Biochemist: One tyrosine on a strand of our target, the Mlr4354 like protein, lies against a methionine, a tryptophan and a leucine of the starting 67-residue minibinder.

The target sequence is: MVAFSATPVVAQEVKLLQKFNDWAAYVSQGSPKVCFAVSQPRKSLPRNVRRGPIYFYTSDYPSDKIAGEISVKMGYPFPPGGKVTVTIGSDSFELFTKDEGAFVEKPEDEAKLVEALKAGSAMTIKGRSARGTNTTDEYSLSGTSSAIERAAKECTPEAG

The starting binder is: EEEEEDDELDLDPDSPYAEARRRYRRLRRRQRGSRFWDDPEARALFMLVWLLDQYFRYVRPRKRRRQ

This is the structural model for those sequences.
Amino acid sequence: MVAFSATPVVAQEVKLLQKFNDWAAYVSQGSPKVCFAVSQPRKSLPRNVRRGPIYFYTSDYPSDKIAGEISVKMGYPFPPGGKVTVTIGSDSFELFTKDEGAFVEKPEDEAKLVEALKAGSAMTIKGRSARGTNTTDEYSLSGTSSAIERAAKECTPEAG
Amino acid sequence: EEEEEDDELDLDPDSPYAEARRRYRRLRRRQRGSRFWDDPEARALFMLVWLLDQYFRYVRPRKRRRQ
Repeated sequence: MVAFSATPVVAQEVKLLQKFNDWAAYVSQGSPKVCFAVSQPRKSLPRNVRRGPIYFYTSDYPSDKIAGEISVKMGYPFPPGGKVTVTIGSDSFELFTKDEGAFVEKPEDEAKLVEALKAGSAMTIKGRSARGTNTTDEYSLSGTSSAIERAAKECTPEAG
Repeated sequence: EEEEEDDELDLDPDSPYAEARRRYRRLRRRQRGSRFWDDPEARALFMLVWLLDQYFRYVRPRKRRRQ
């Protein structure tokens, strides 16, 4: 006698953990489990251009032992070889681009950017679209450290 | 559907992530305009789907090369 249990495929869901001023921490249980801190710009220039949603993420993937992965959704396609510049105080970081996103190439630079995010108060991100528009996005870093740490806590396995 | 023709991301089409991508595409098609972005649940789904797209396209392959 064979018993069958038909379990429907359930979409991977996302849950808000907590808002911390201008940043929020989320978790998604699934394959993979991911925890992330995310924010949107408080000001984006130029104002009168067609542009998709804009987000800045830090993400943790415990199944791959990845922490502090930086991903920036710029909301426009880039020209070939396009770069994005992130500035926090006196620190400046160059990101490479792919489709509508920007990423940090070297792990050591990524770690430095994460530390700058936790220490800073504001962040400016500049890029240029495939159409030739130069963009400037200003982010508040109020709550950034708390959001990053909350996401990290959620994705840190407890010892047995 | 034919997984080999759609397998650009090397995804399990029955995974919770693949289902989330399909749900997002359905919602996006139905909710044109600003009301889609005013729904916190829809925004959270959009944020997740884009992030996981980057994970599968970029983050996971980079991790595999490091091993």

Structural biologist: That is target Tyr57, and binder Met47, Trp50 and Leu51 reach it from the fourth helix, which lies across the target's strands. All structures here are predicted, and the binding outcomes are computed from them rather than measured.

Biochemist: Should I expect the binder mutations E19D, Q31M, Y58L and K63R to leave binding intact, or change it?

Structural biologist: Change it, for the better, by prediction. Binder Leu58 keeps the tyrosine's contacts with target Phe96 and Phe103, and Arg63 still meets target Ile66. Asp19 gives up target Val9 and Ala11, while position 31 stays off the interface. Elsewhere, binder Ala44 gains target Val14, and Arg62 forms a salt bridge with target Glu105. Those gains may explain the result, though no mutation is isolated. This becomes the working design.

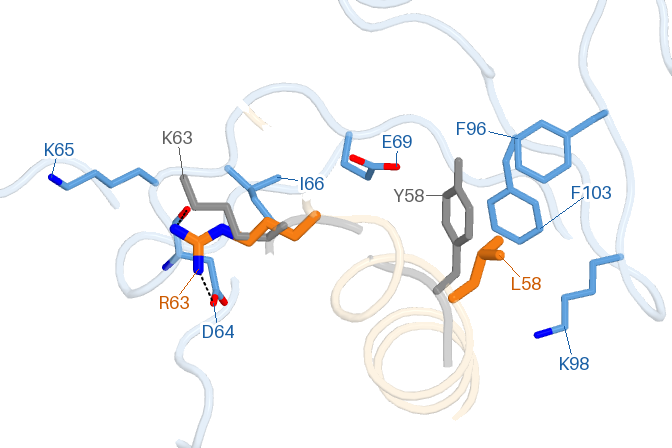
Y58L and K63R, with old side chains gray and new ones orange, near target Ile66, Glu69, Phe96 and Phe103 in blue. These views use one predicted model apiece and draw its polar contacts as dashes; only those that persist from model to model count as bonds in the text.

Biochemist: What is the expected outcome of R23A, D53F, Q54L and R62L?

Structural biologist: Probably greatly diminished binding, with no reliable placement of the binder. Leucine cannot reproduce Arg62's salt bridge and hydrogen bond to target Glu105, which is one plausible cause. But Gln54, against target Phe103, changes too, as do the more peripheral binder Arg23 and Asp53.

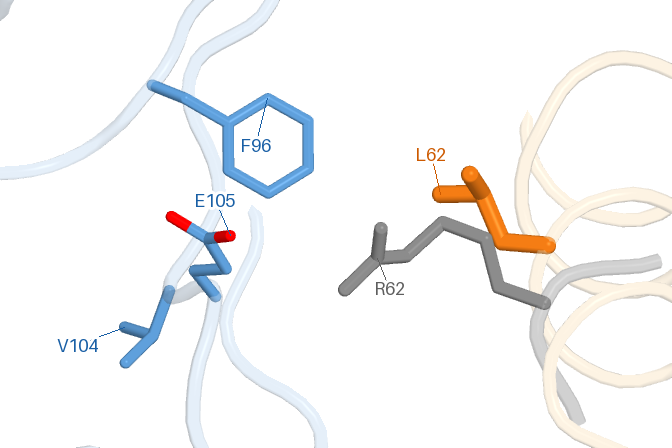
R62L beside target Phe96, Val104 and Glu105.

Biochemist: Is it true, as my colleague thinks, that the variant with R23V, M47Q, L48A and R65A binds more poorly than the working design?

Structural biologist: Yes, the prediction agrees. Binder Gln47 keeps the backbone hydrogen bond to target Tyr57 but loses methionine's contacts with target Tyr26 and Phe36. Ala48 trades target Ser28 for Phe36, and binder positions 23 and 65 make little or no contact either way. I suspect a polar amide suits this aromatic patch less well than methionine.

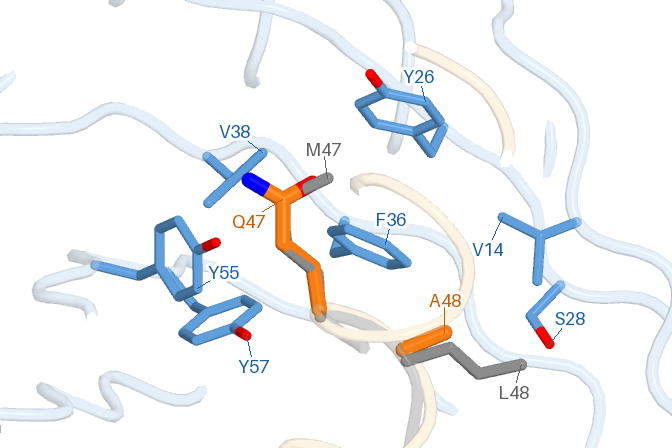
M47Q and L48A among target Val14, Tyr26, Ser28, Phe36 and Tyr57.

Biochemist: Briefly: E5L, Y55W, F56P and L58M, and binding?

Structural biologist: They severely impair predicted binding, leaving no trustworthy pose. Binder Tyr55 loses the hydroxyl suited to its hydrogen bond with target Asp64, and proline, which tends to break helices, replaces Phe56 against target Pro32. Either could outweigh relieving the like-charge pairing of binder Glu5 and target Glu100. The share due to L58M is unknown.

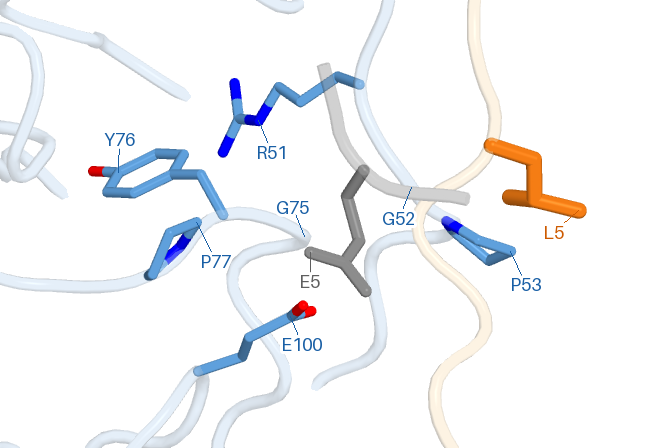
E5L, with the variant laid onto the earlier design's pose, near target Arg51, Pro53 and Glu100.

Biochemist: What's E4D likely to do to binding?

Structural biologist: Likely nothing. Binder Glu4 rests against target Arg50, and the shorter aspartate has no lasting contact, so that interaction appears dispensable. The working design keeps Glu4.

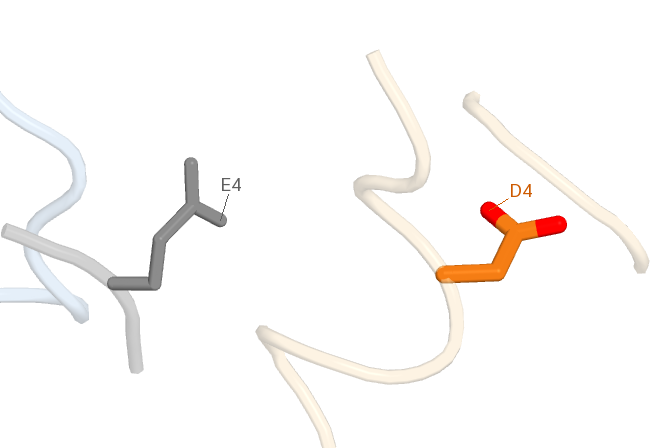
E4D, with the old binder laid onto the new pose and no target residue close enough to draw.

Biochemist: Should I expect D7N, F46I, L51S and R62W to change binding?

Structural biologist: Yes, much for the worse in the prediction, which finds no convincing complex. Serine is a small, polar substitute for binder Leu51 against target Phe36, Tyr57 and Ser59. The variant also removes Phe46's ring from target Pro53, Tyr55 and Lys73, and Arg62's charge from target Glu105. Binder Asp7 only grazes the target, so I suspect those other losses.

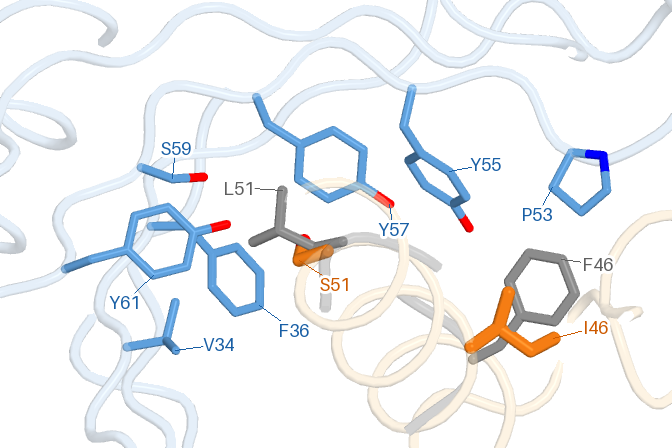
L51S and F46I with target Phe36, Pro53, Tyr55, Tyr57 and Ser59.

Biochemist: What outcome is expected from D7I, L48V, W50Y and R65N?

Structural biologist: Probably much weaker binding. Binder Trp50 spans target Tyr57, Ser71, Val72, Lys73 and Gly101, whereas tyrosine reaches only Tyr57 and Lys73. Val48 keeps leucine's partners and adds target Phe36, and binder positions 7 and 65 hardly engage. The smaller ring is the likeliest cause, though this variant doesn't isolate it.

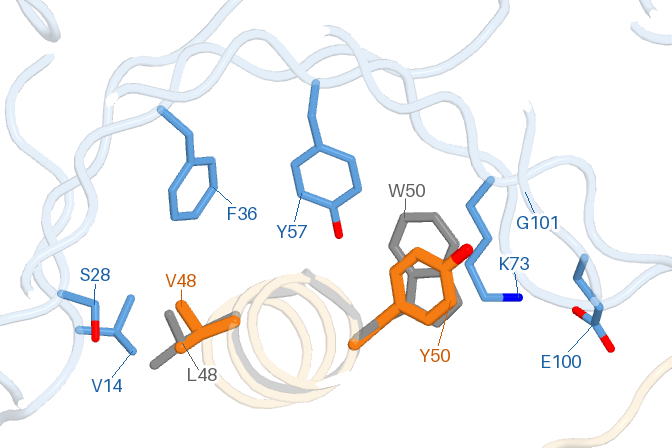
W50Y and L48V with target Val14, Phe36, Tyr57, Lys73 and Gly101.

Biochemist: My colleague thinks the F46Y variant binds more poorly than the working design. What is your opinion?

Structural biologist: No, it is predicted to bind more strongly. Binder Tyr46 lies against target Pro53, Tyr55 and Lys73, just as phenylalanine does, so the contacts don't explain the gain. A hydroxyl may suit the lysine's polar surroundings while the ring preserves the packing. F46Y joins the working design.

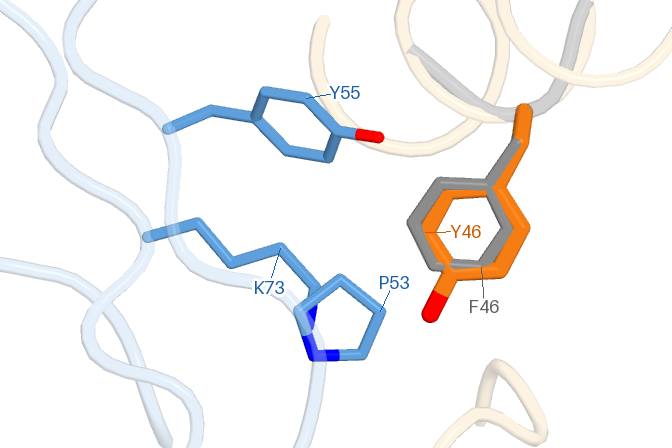
F46Y against target Pro53, Tyr55 and Lys73.

Biochemist: Briefly, what of L9P, A20F, R23L and Q54E?

Structural biologist: They impair modelled binding greatly. Binder Leu23 loses arginine's salt bridge to target Glu13, and Glu54, while still on target Phe103, puts a negative charge near target Asp99. Both look electrostatically costly. Binder positions 9 and 20 lose only glancing contacts, though the new residues might also disturb the fold.

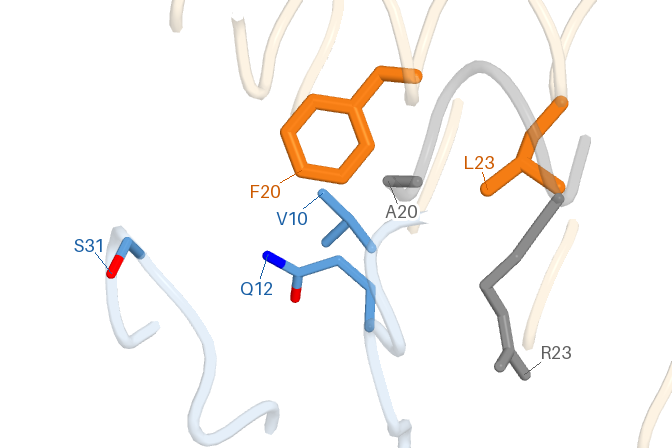
R23L and A20F, with the old binder laid onto the new pose, near target Val10, Gln12 and Ser31.

Biochemist: What's W50D likely to do?

Structural biologist: Likely diminish binding. Binder Asp50 makes a hydrogen bond to target Tyr57 and a salt bridge with Lys73, but abandons target Ser71, Val72 and Gly101. Binder Met47 also loses its backbone hydrogen bond. Apparently the new polar pairings cannot repay the loss of the indole's broad packing.

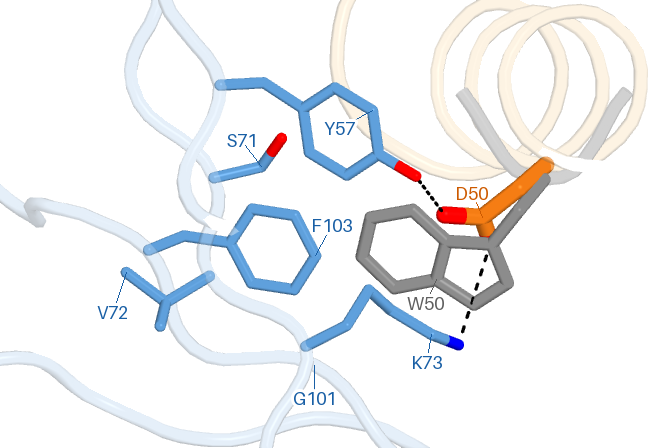
W50D among target Tyr57, Ser71, Val72, Lys73 and Gly101.

Biochemist: Should I expect L58V to leave binding intact, or change it?

Structural biologist: Leave it intact, by prediction. Valine touches the same target residues, Phe96, Lys98 and Phe103, and binder Val59 now reaches that last ring too. A smaller hydrophobic side chain seems sufficient, but brings no clear gain, so Leu58 stays.

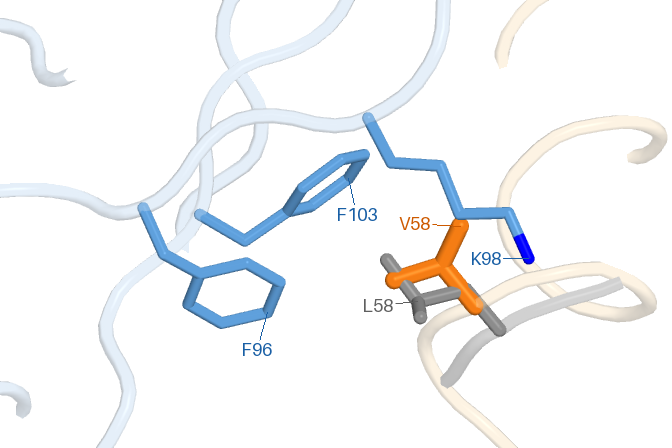
L58V beside target Phe96, Lys98 and Phe103.

Biochemist: What is the expected outcome of D6R, W50M, V59I and R62A?

Structural biologist: Probably sharply diminished binding, with a shifted pose. Binder Arg6 loses aspartate's salt bridge to target Arg50, Ala62 loses the one to target Glu105, and Met50 retains only target Lys73. Ile59 adds target Phe103. Several anchors seem to weaken together, and I cannot apportion the damage.

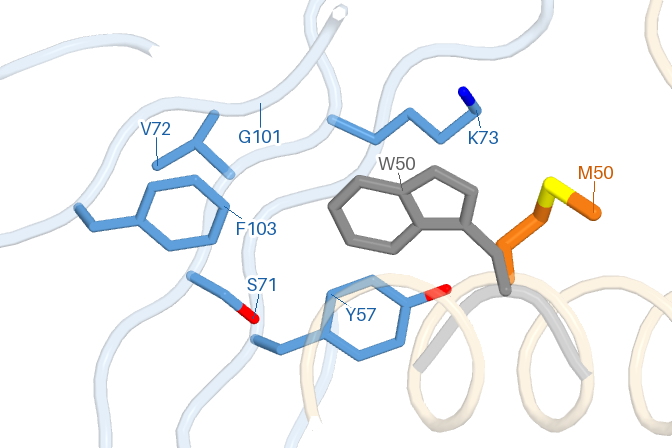
W50M with target Tyr57, Ser71, Val72, Lys73 and Gly101.

Biochemist: Is it true, as my colleague thinks, that V59I alone weakens binding?

Structural biologist: No, predicted binding is comparable. Either side chain rests against target Glu69, and the extra carbon finds no new partner. That points toward the other mutations in the previous variant. The working design keeps Val59.

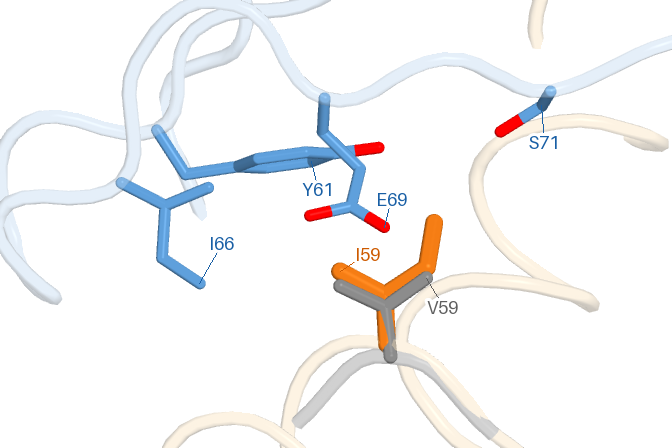
V59I near target Tyr61, Ile66, Glu69 and Ser71.

Biochemist: Briefly: L27A and binding?

Structural biologist: No appreciable predicted effect. This position in the binder's second helix has no persistent contact with the target, before or after. A hydrogen bond appears between binder Tyr46 and target Lys73 without evident benefit, and Leu27 stays.

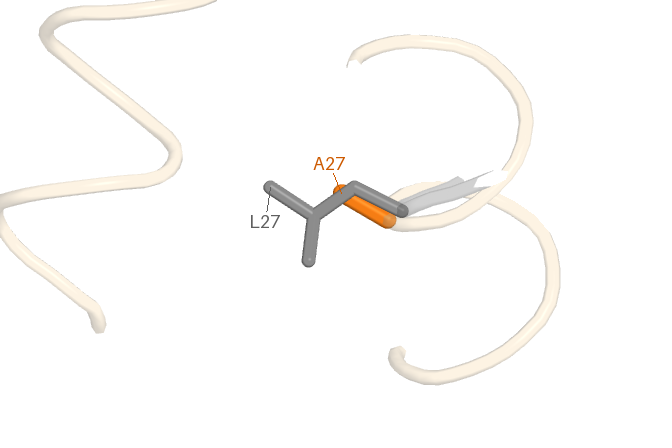
L27A, with no target residue near enough to be drawn.

Biochemist: What are L9D, A44W, L52V and Y55W likely to do?

Structural biologist: Likely diminish binding drastically, with no dependable bound arrangement. Binder Ala44 sits against target Val14 and Tyr26, where tryptophan may not fit. Binder Leu52 and Tyr55 both cover target Pro32, so that patch changes too, while binder Leu9 is marginal. Y55W again accompanies a lost pose, but never by itself.

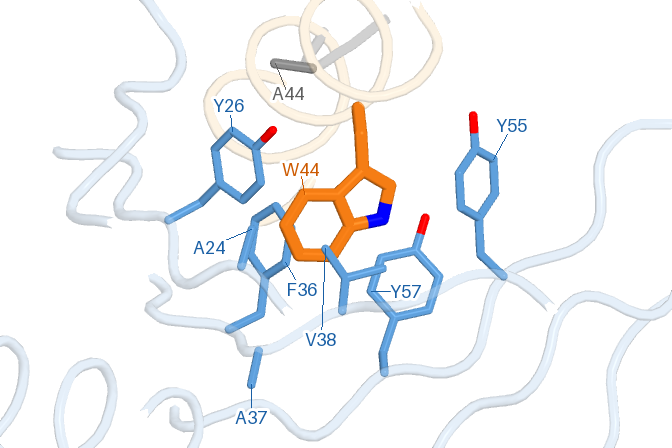
A44W, with the variant laid onto the earlier design's pose, among target Tyr26, Phe36, Val38 and Tyr57.

Biochemist: Should I expect R23V, M47I, L51G and L52F to preserve binding, or change it?

Structural biologist: Change it, far for the worse, as the prediction cannot settle on a pose. Glycine removes Leu51's packing on target Phe36 and Tyr57 and favors helices poorly. Branched isoleucine may not follow Met47 among the target's aromatic rings. The salt bridge to target Glu13 also goes, and a bulkier residue replaces Leu52 at target Pro32, so the blame may be shared.

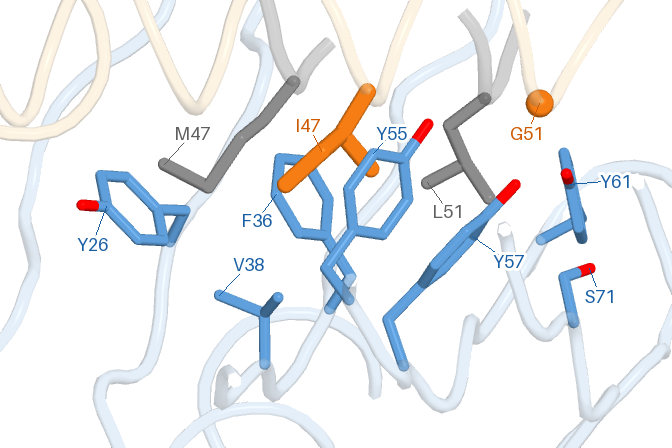
M47I and L51G with target Tyr26, Phe36, Val38, Tyr55 and Tyr57.

Biochemist: What is the expected outcome of L58W?

Structural biologist: Probably unchanged binding. Tryptophan keeps target Lys98 and Phe103 and exchanges Phe96 for Asp99, while nearby contacts are both gained and lost. Since valine is tolerated as well, size seems to matter little here. Leu58 remains.

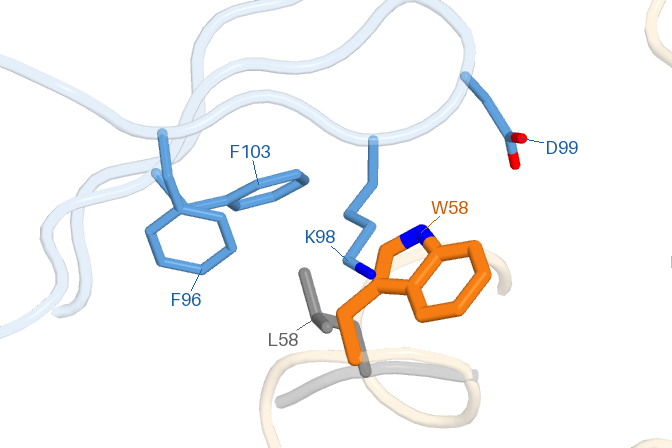
L58W beside target Phe96, Lys98, Asp99 and Phe103.

Biochemist: Does the variant with D6E, W37F, A44Y and R64D bind more poorly, as my colleague supposes?

Structural biologist: Yes, far more poorly in the prediction. The pose moves, and salt bridges disappear between binder position 6 and target Arg50, and between binder Arg63 and target Glu69. Yet Phe37 adds target Tyr55 and Tyr44 adds target Ala11, while binder position 64 loses only a faint contact. Extra bulk at binder position 44 might displace the helix, though that is an inference from a combined change.

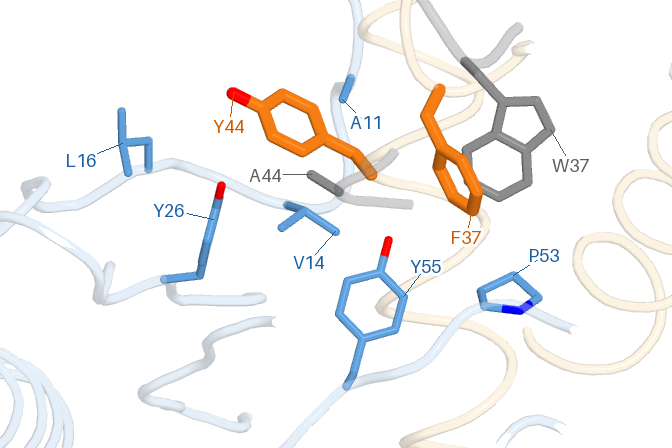
A44Y and W37F with target Ala11, Val14, Tyr26, Pro53 and Tyr55.

Biochemist: What's E41P likely to do to binding?

Structural biologist: Likely diminish it. Binder Glu41, early in the fourth helix, hydrogen-bonds to target Gln12, and proline offers no replacement. Binder Asp7 also leaves target Pro53. The missing bond may be responsible, or proline may alter the local backbone.

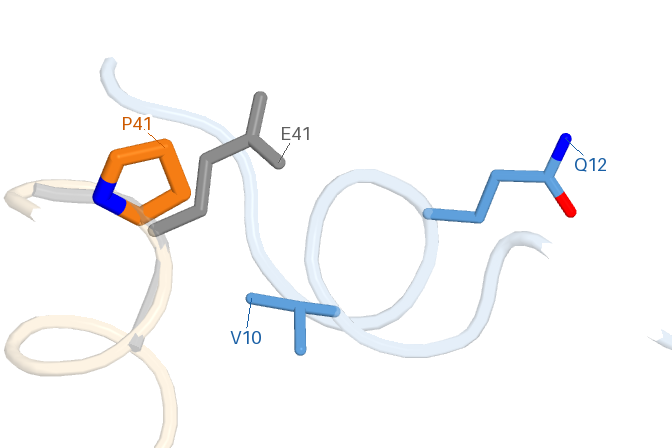
E41P near target Val10 and Gln12.

Biochemist: Which design comes out best overall?

Structural biologist: The one carrying E19D, Q31M, F46Y, Y58L and K63R. Its interface is confidently modelled, and its predicted binding is far better than the starting binder's.

Its sequence is: EEEEEDDELDLDPDSPYADARRRYRRLRRRMRGSRFWDDPEARALYMLVWLLDQYFRLVRPRRRRRQ

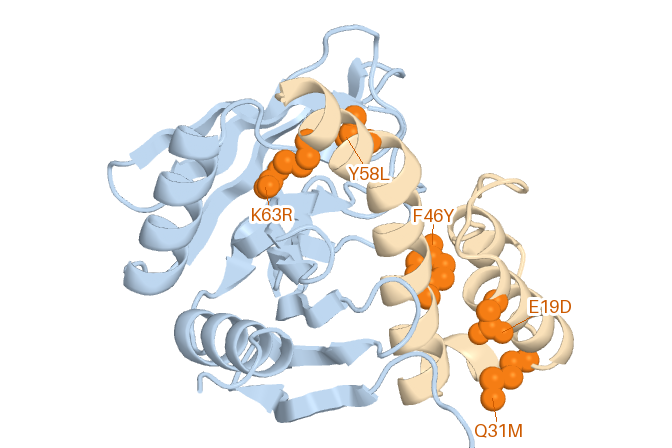
The whole final complex, with the target pale blue, the binder pale orange and side chains that differ from the start as orange spheres.

Biochemist: So what does this target want from a binder?

Structural biologist: The predictions favor a helix presenting a hydrophobic face around target Tyr57. The cleanest evidence is for tyrosine over phenylalanine at binder position 46, beside target Lys73, and tryptophan over aspartate at binder position 50. Combined mutations also suggest keeping that tryptophan over tyrosine or methionine, along with the binder's flexible Met47, aliphatic Leu51, small Ala44 and hydrogen-bonding Tyr55.

Around that core, they favor complementary polar partners: binder Glu41 for target Gln12 and, less certainly, binder Asp6, Arg23 and Arg62 for target Arg50, Glu13 and Glu105, respectively. Binder position 58 accepts leucine, valine or tryptophan, and 59 accepts valine or isoleucine.

They argue against prolines in the binding helix, negative charge near target Asp99, bulky rings at binder position 44, and small or polar replacements in the hydrophobic core, even when these offer a new salt bridge.